# A nanobody against staphylococcal PolC

The target is a fragment of the PolC-type DNA polymerase III, an enzyme that copies the chromosome in Staphylococcus. The site combines an exposed strand with neighbouring loops and a helix rich in aromatic side chains.

Target sequence: MIQDAFVALDFETANGKRTSICSVGMVKVIDSQITETFHTLVNPQDYFSQQNIKIHGIQPEDVENAPTFDYVFPYMMQFIADLPVVAHNAALI

Starting nanobody: QVQLQESGGGLVQPGGSLRLSCAASGSISGFDNLGWYRQPPGKQREWVATIFSTGGPMYADSVKGRFAISRDNAKNTVYLQMNDLKPEDTAVYYCNAEKGVRQSWGQGTQVTVSS

The two are predicted to dock like this:
């Protein structure tokens, strides 16, 4: 049987800049079943706008100690591997 | 919410090893990730390692290859195996659990690496 497999990806941002990622969420779907999840807060190293906080509820103090995106990105690539990616909102990659 | 309690800290010589444990008062299988952080003397708390429910771990560059994070869901416990310890690893080590925007923190355990 041929498996249908993909990764669904969602970012949240601290402000209007595409680089201000403050959370990464991914789910791996195989044959319509979620098989793995990846979710972490990210230190955007940038300011938070009140509009963005209102949307996602992440505040500066929630992420001040979190890993930066540079550390998270290689592990995201490892999770995705060679699977197709479906982005829900702000597709930055 | 869940209570986290670290143990296993102590005094160790450079090059030595320690294993930290973080016991949770409830199930750890429902969290998005579990992690270790540390606060060196006079510095801000910094990220050390993260483990996901089914994904592989992430490490800060300063500990990669020397530290190993693991989890035991049956015991509701997270571990940090620390090998080849250096004086710069001296810090209070904190356990963390994330679910969405919510975080739970332990009280910390002191690790001291004396030269």
């Amino acid at each position: 049987m041929i498996q249908d497999a993909f990764v669904a990806l969602d970012f949240e941002t601290a402000n209007g800049k595409r680089t201000s990622i403050c959370s990464v969420g991914m789910v791996k779907v195989i044959d319509s079943q979620i098989t793995e999840t990846f979710h972490t807060l990210v230190n955007p190293q940038d300011y938070f706008s009140q509009q963005n906080i209102k949307i996602h509820g992440i505040q500066p103090e929630d992420v001040e100690n979190a890993p930066t995106f540079d550390y998270v990105f290689p592990y995201m690539m490892q999770f995705i591997a060679d699977l197709p990616v479906v982005a829900h909102n702000a597709a930055l990659i | 919410q869940v209570q986290l309690q670290e143990s296993g800290g102590g005094l160790v010589q450079p090059g030595g090893s320690l294993r930290l444990s973080c016991a949770a008062s409830g199930s750890i299988s429902g969290f998005d990730n579990l992690g270790w952080y540390r606060q060196p003397p006079g510095k801000q708390r910094e990220w050390v390692a993260t483990i996901f429910s089914t994904g592989g771990p992430m490490y800060a560059d300063s500990v990669k290859g020397r530290f190993a994070i693991s989890r035991d869901n049956a015991k509701n416990t997270v571990y940090l195996q620390m090998n080849d310890l250096k004086p710069e690893d001296t810090a209070v080590y904190y356990c963390n659990a994330e679910k969405g925007v919510r975080q739970s923190w332990g009280q910390g355990t002191q690790v001291t690496v004396s030269s």

Residues are numbered sequentially along each chain, without an antibody numbering scheme. All structures and binding effects here are computed rather than measured, and they may be mistaken. Each step makes one or more swaps in the incumbent, the best design up to that point.

## CDR2 and CDR1 at the helix and strand

The first step is P57V/M58Y, in CDR2. The binder's Pro57 grazes the target's Tyr75, while Met58 nestles among the target's Phe38, Val72 and Tyr75. The variant should bind far less tightly than the incumbent, and it has no reliably modelled position on the target. A rigid ring may fit poorly where flexible methionine sits, although the two swaps cannot be judged separately.

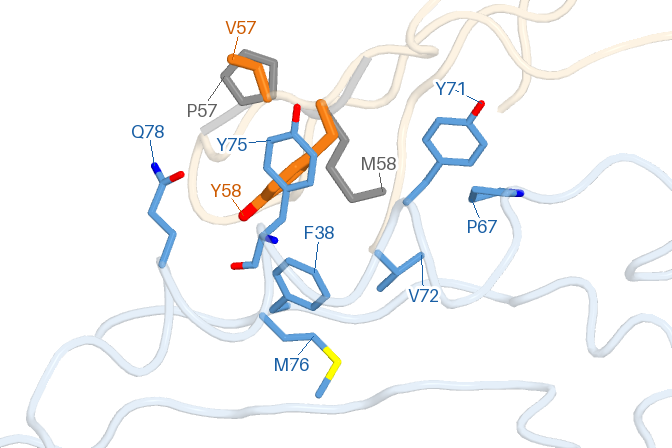
P57V/M58Y is laid onto the earlier design's pose near the target's Phe38, Val72 and Tyr75, with old side chains gray, new ones orange and target residues blue. In every panel, a dashed line is a polar contact in that particular model; a bond that most other predictions lack is treated as absent in the text.

Next comes N33T, in CDR1, where Asn33 hydrogen-bonds to the backbone of the target's His39. As a result of the swap, much predicted affinity is lost. No dependable complex emerges. Threonine is shorter and may miss the backbone, with nothing in this design to compensate.

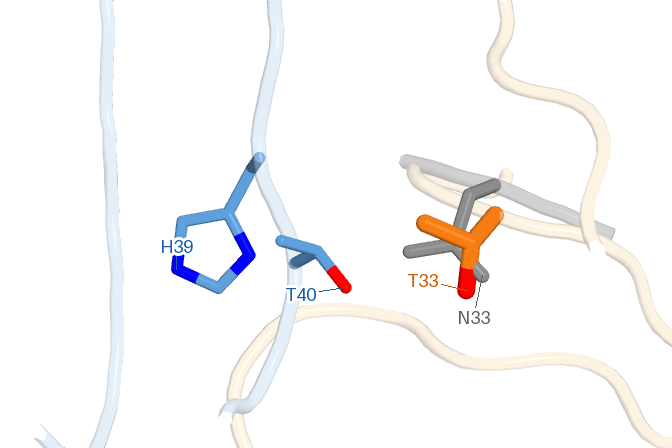
N33T is shown with the target's His39 and Thr40.

N33Q/E98M changes the same asparagine along with Glu98 of CDR3, which lies against the target's Leu41 and hydrogen-bonds to its backbone. In the model, this variant engages the target far less strongly than the incumbent, and its placement is uncertain. Glutamine moves the amide outward and methionine cannot replace a carboxylate's hydrogen bond, so either could loosen the hold on the strand.

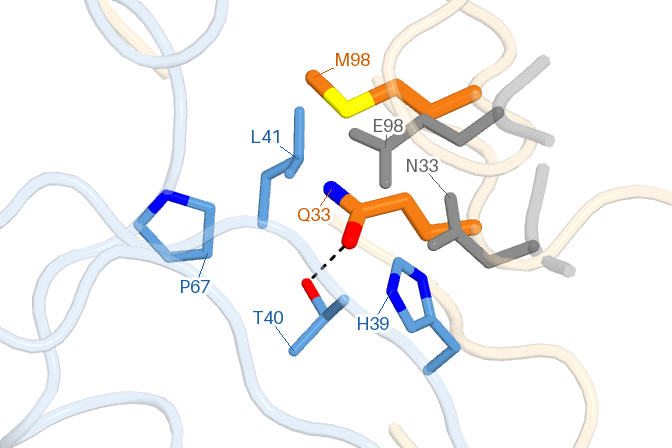
N33Q/E98M is shown with the target's His39, Thr40 and Leu41.

D32G removes a CDR1 side chain that rests on the target's His39 and hydrogen-bonds to it. Swapped into the incumbent, glycine is expected to impair binding severely. The binder finds no convincing pose, perhaps because it both uncovers the histidine and makes the loop more flexible.

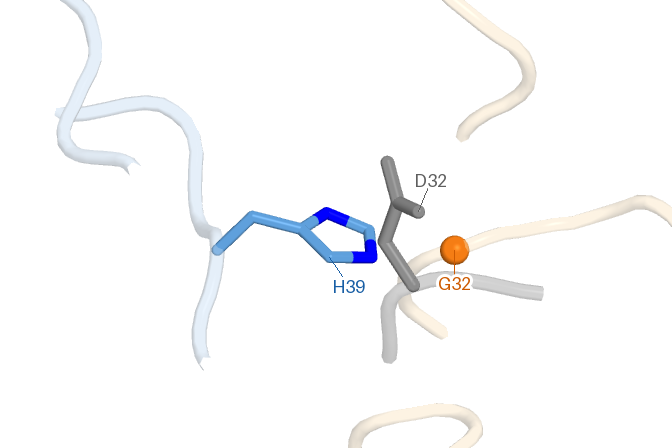
D32G is shown beside the target's His39.

## CDR3 and the middle of the strand

Q103N shortens a glutamine that lies along the target's Leu41 and hydrogen-bonds to the backbone of its Asp62. By prediction, the swap appears to impair binding. Asparagine only brushes Leu41 and makes no such bond, suggesting that the amide needs glutamine's extra methylene to span the gap.

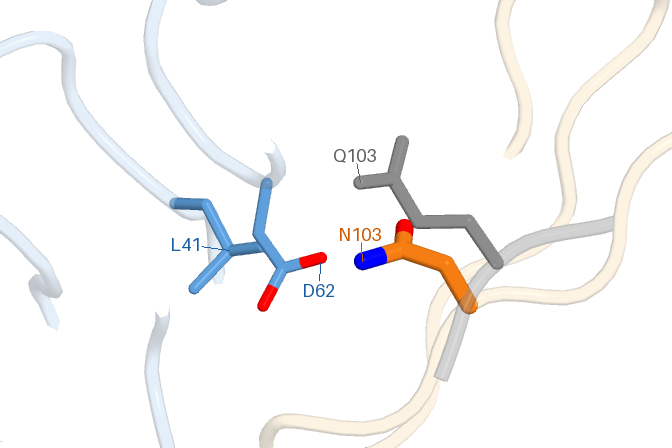
Q103N is shown with the target's Leu41 and Asp62.

F52L/V101W alters two hydrophobic contacts: Phe52 of CDR2 covers the target's Phe38, His39 and Thr40, and Val101 of CDR3 meets its Ile58. Against the incumbent, the pair is predicted to leave a much poorer binder. No trustworthy arrangement results. Leucine may cover too little of the strand, or tryptophan may be too bulky for its niche.

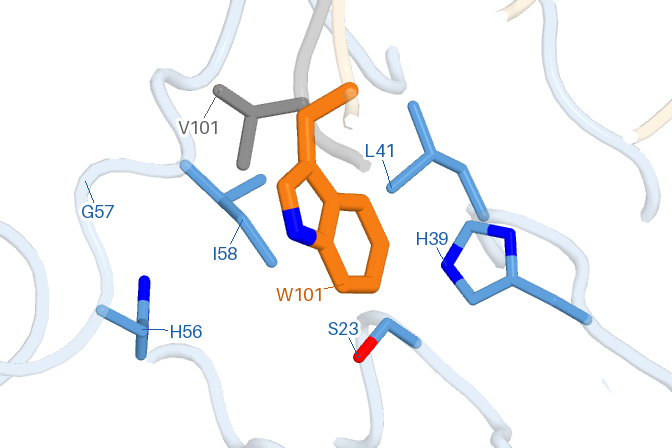
V101W is shown among the target's His39, Leu41, His56 and Ile58.

Q103K returns to the glutamine bridging the target's Leu41 and Asp62. This variant should bind less tightly than the incumbent. Lysine keeps the backbone bond to Asp62 and leans on that residue, but leaves Leu41, and the binder's Glu98 loses its hold on Leu41 too. Pairing a positive charge with an acid evidently does not repay the loss along the strand.

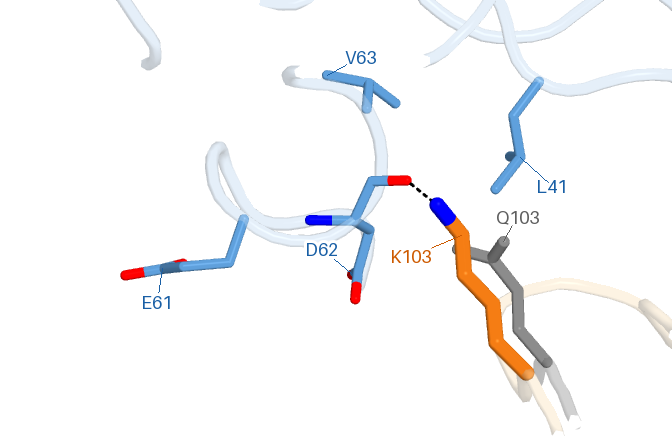
Q103K is shown with the target's Leu41, Glu61 and Asp62.

## His39 and the CDR2 face

D32E lengthens the aspartate that touches and hydrogen-bonds to the target's His39. Computed affinity falls sharply as a result. Glutamate still touches the histidine, but without the bond. The binder's Asn33 and Asp61 gain hydrogen bonds to the target's Thr40 and Tyr71, while its Tyr59 loses one to Tyr75. The longer side chain may shift the whole binder, so preserving charge is not enough.

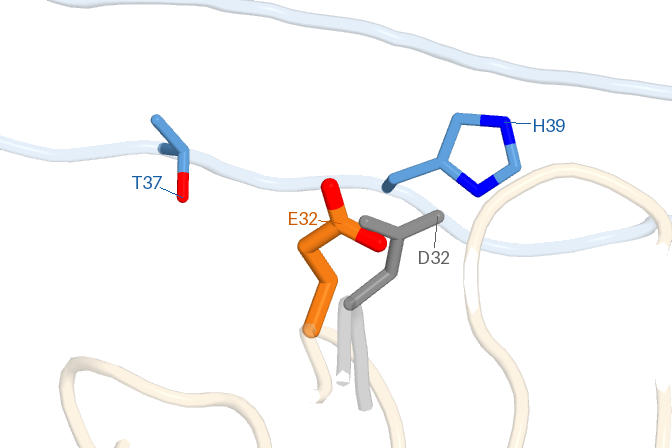
D32E is shown with the target's Thr37 and His39.

T54D replaces a CDR2 threonine that rests against the target's Glu36. The modelled variant engages the target much more weakly than the incumbent, with no well-defined pose. Repulsion between neighbouring carboxylates is a plausible cause.

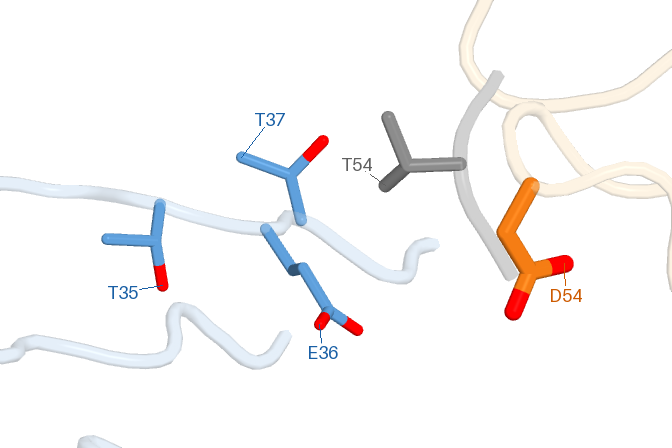
T54D is shown with the target's Thr35, Glu36 and Thr37.

T54H puts a ring at the same contact with the target's Glu36. Swapped into the incumbent, it is not expected to alter binding appreciably. Histidine keeps the contact, though the binder's Tyr59 loses its backbone bond to the target's Tyr75. Bulk seems tolerated here, which points to charge as aspartate's difficulty.

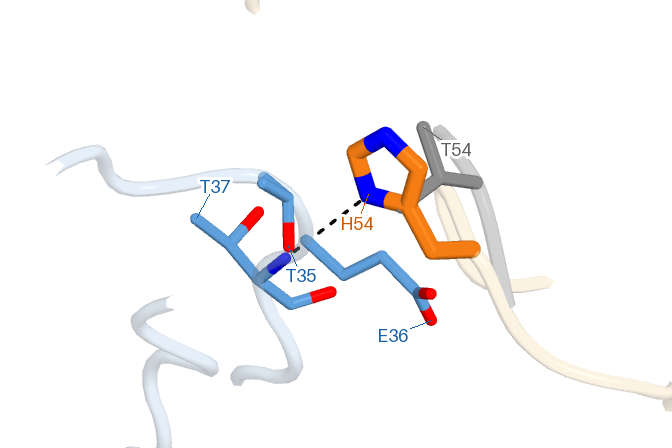
T54H is shown with the target's Thr35, Glu36 and Thr37.

F52I/Y59S replaces two aromatics: Phe52, spread over the target's Phe38, His39 and Thr40, and Tyr59, whose backbone hydrogen-bonds to the target's Tyr75. In the calculations, the pair appears to weaken binding. Isoleucine retains Phe38 and Thr40 but misses His39, and serine merely skims Tyr71 and Tyr75. Reduced strand coverage or the missing bond could each contribute.

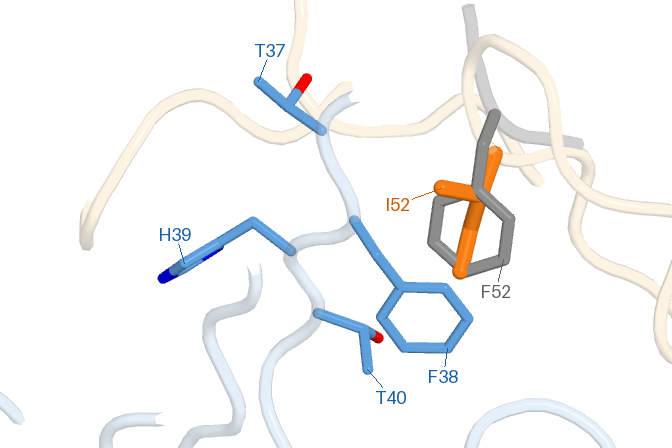
F52I is shown against the target's Phe38, His39 and Thr40.

Y59D changes only the tyrosine whose backbone bonds to the target's Tyr75. It is predicted to leave the binder about as good as the incumbent. Aspartate preserves that bond and adds another through its side chain. The ring therefore seems dispensable, and the new bond may only offset the cost of taking a carboxylate out of water.

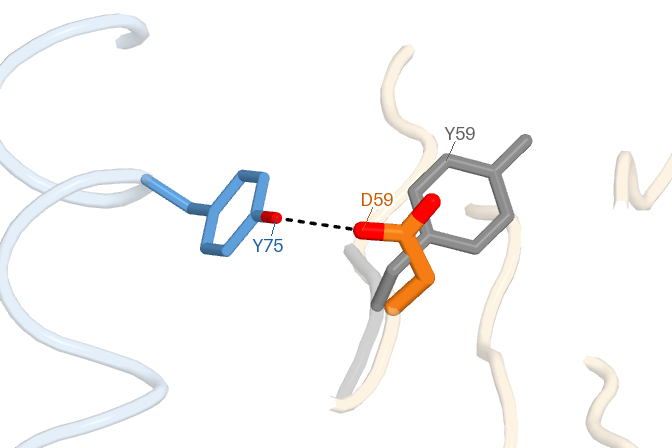
Y59D is shown beside the target's Tyr75.

D32T places a branched, neutral residue where aspartate meets and bonds to the target's His39. The variant should bind far less tightly than the incumbent, and it cannot be placed with confidence. Taken with glycine and glutamate, this suggests that aspartate's particular combination of length, shape and charge matters.

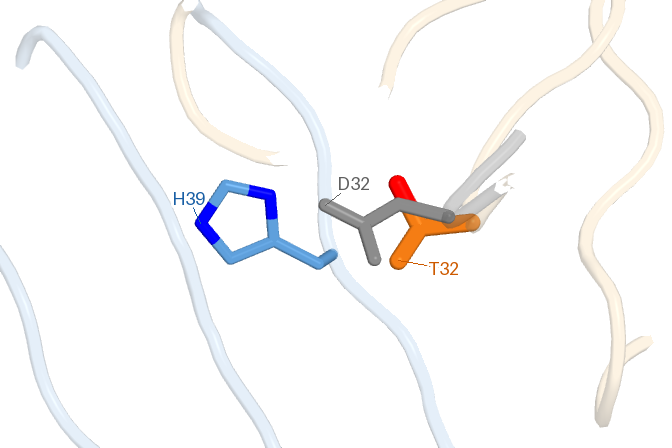
D32T is laid onto the earlier design's pose beside the target's His39.

## From the aromatic helix across to Ile58

P57E replaces the proline that makes glancing contact with the target's Tyr75. As a result, predicted affinity is gained, and the variant becomes the incumbent. The backbone of Glu57 hydrogen-bonds to Tyr75. The binder's Phe52 now reaches Tyr75, its Thr54 moves from the target's Glu36 to Phe79, and its Asn33 bonds to Thr40. Meanwhile, Asp32 loses its bond to the target's His39, and the binder's Arg45 no longer rests on Asn65. Removing proline frees a backbone NH and relaxes the loop, which may matter more than adding a charge.

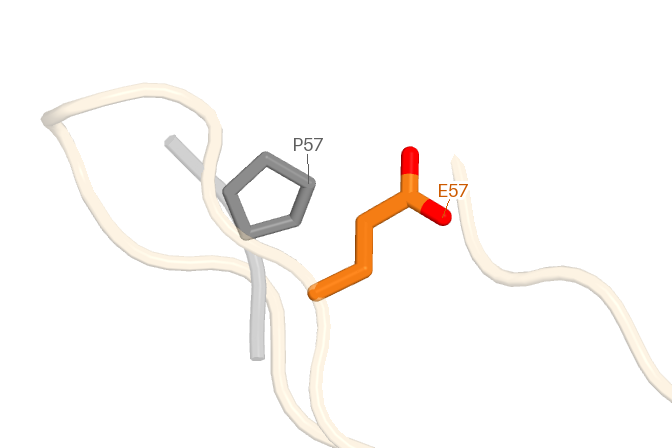
The P57E swap is shown in close-up, with no target residue near enough to be drawn.

With Glu57 in place, S53N changes a serine that hydrogen-bonds to the backbone of the target's Thr37. The variant is modelled as engaging the target more strongly than the incumbent, and takes its place. Asparagine makes the same bond, while the binder's Asn33 loses its bond to the target's Thr40. These contacts do not explain the gain.

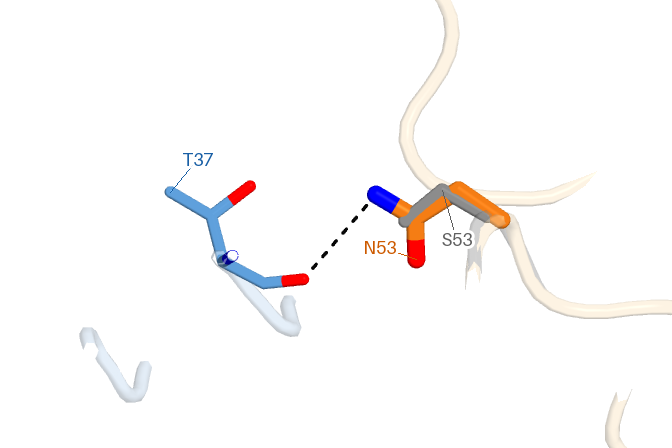
S53N is shown beside the target's Thr37.

T54V/Y59F removes the hydroxyls of Thr54, now against the target's Phe79, and Tyr59, now just grazing its Tyr71. Swapped into the incumbent, the pair leaves expected binding about the same and is not kept. Both contacts persist, although the binder's Asn53 loses its bond to the target's Thr37. Extra hydrophobicity here seems to bring no net benefit.

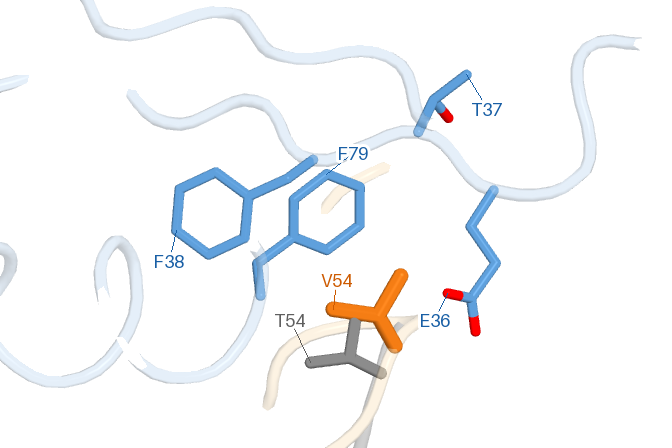
T54V is shown with the target's Glu36, Thr37, Phe38 and Phe79.

N33T/V101N changes Asn33, bonded to the backbone of the target's His39, and Val101, which touches its Ile58. The pair appears to improve predicted binding and is carried forward. Thr33 settles against the target's Thr40. Asn101 hydrogen-bonds to the target's His39 and the backbone of His56, while touching Leu41 and Ile58. The binder's Gly100 gains a backbone bond to His39 and its Tyr37 reaches the target's Ala66, though its Asp61 no longer lies against Tyr71.

N33T alone was strongly unfavourable in the starting design, so its effect seems to depend on context. New bonds from CDR3 to His39 may compensate for the one given up, but CDR2 has also changed, and neither swap can be credited separately.

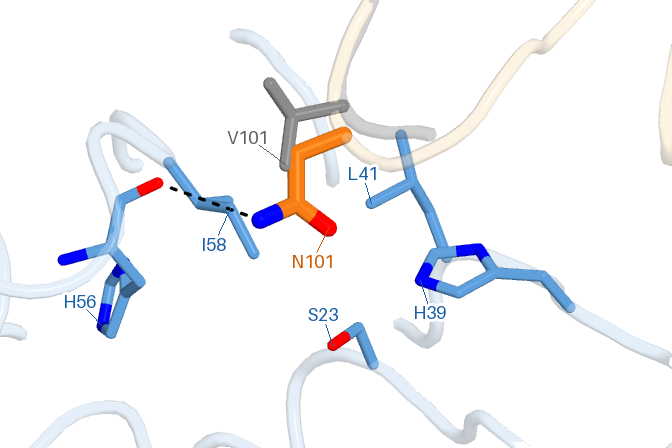
V101N is shown among the target's His39, Leu41, His56 and Ile58.

## The interface as a whole

The best design carries N33T/S53N/P57E/V101N. It has a confidently modelled interface and is predicted to bind far better than the starting nanobody.

Final sequence: QVQLQESGGGLVQPGGSLRLSCAASGSISGFDTLGWYRQPPGKQREWVATIFNTGGEMYADSVKGRFAISRDNAKNTVYLQMNDLKPEDTAVYYCNAEKGNRQSWGQGTQVTVSS

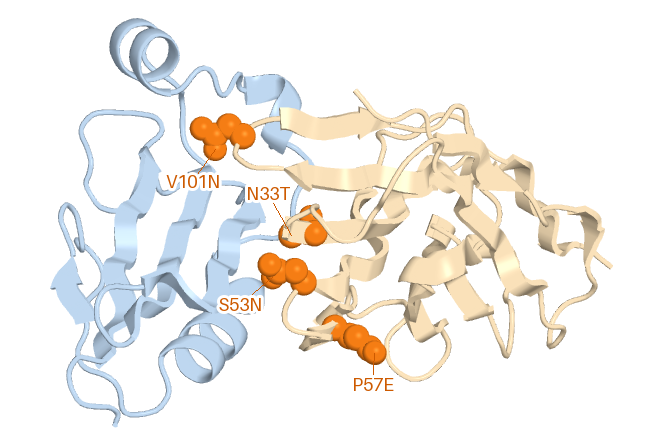
The whole final complex shows the target in pale blue and the binder in pale orange, with side chains that differ from the start as orange spheres.

Along the target's strand, the predictions favor polar groups of the proper reach: Asp32 against His39, Asn53 at the backbone of Thr37, Glu98 at the backbone of Leu41, and Gln103 bridging Leu41 and Asp62. They also favor a small amide at binder position 101, bonding to His39 and His56, in company with Thr33 against Thr40.

Toward the target's helix, they favor keeping aromatic Phe52 and flexible Met58, though neither was varied alone, and having Glu57 in place of proline, its backbone bonded to Tyr75. Framework residues Tyr37, Arg45, Trp47 and Asp61 complete the contact with the target's Asn65 to Pro67 loop and Tyr71. Binder positions 54 and 59 allow some latitude.

The predictions argue against replacing the binder's Asp32 or Gln103, even with close relatives, against placing an acid next to the target's Glu36, and against giving up Asn33 without other support at the target's His39.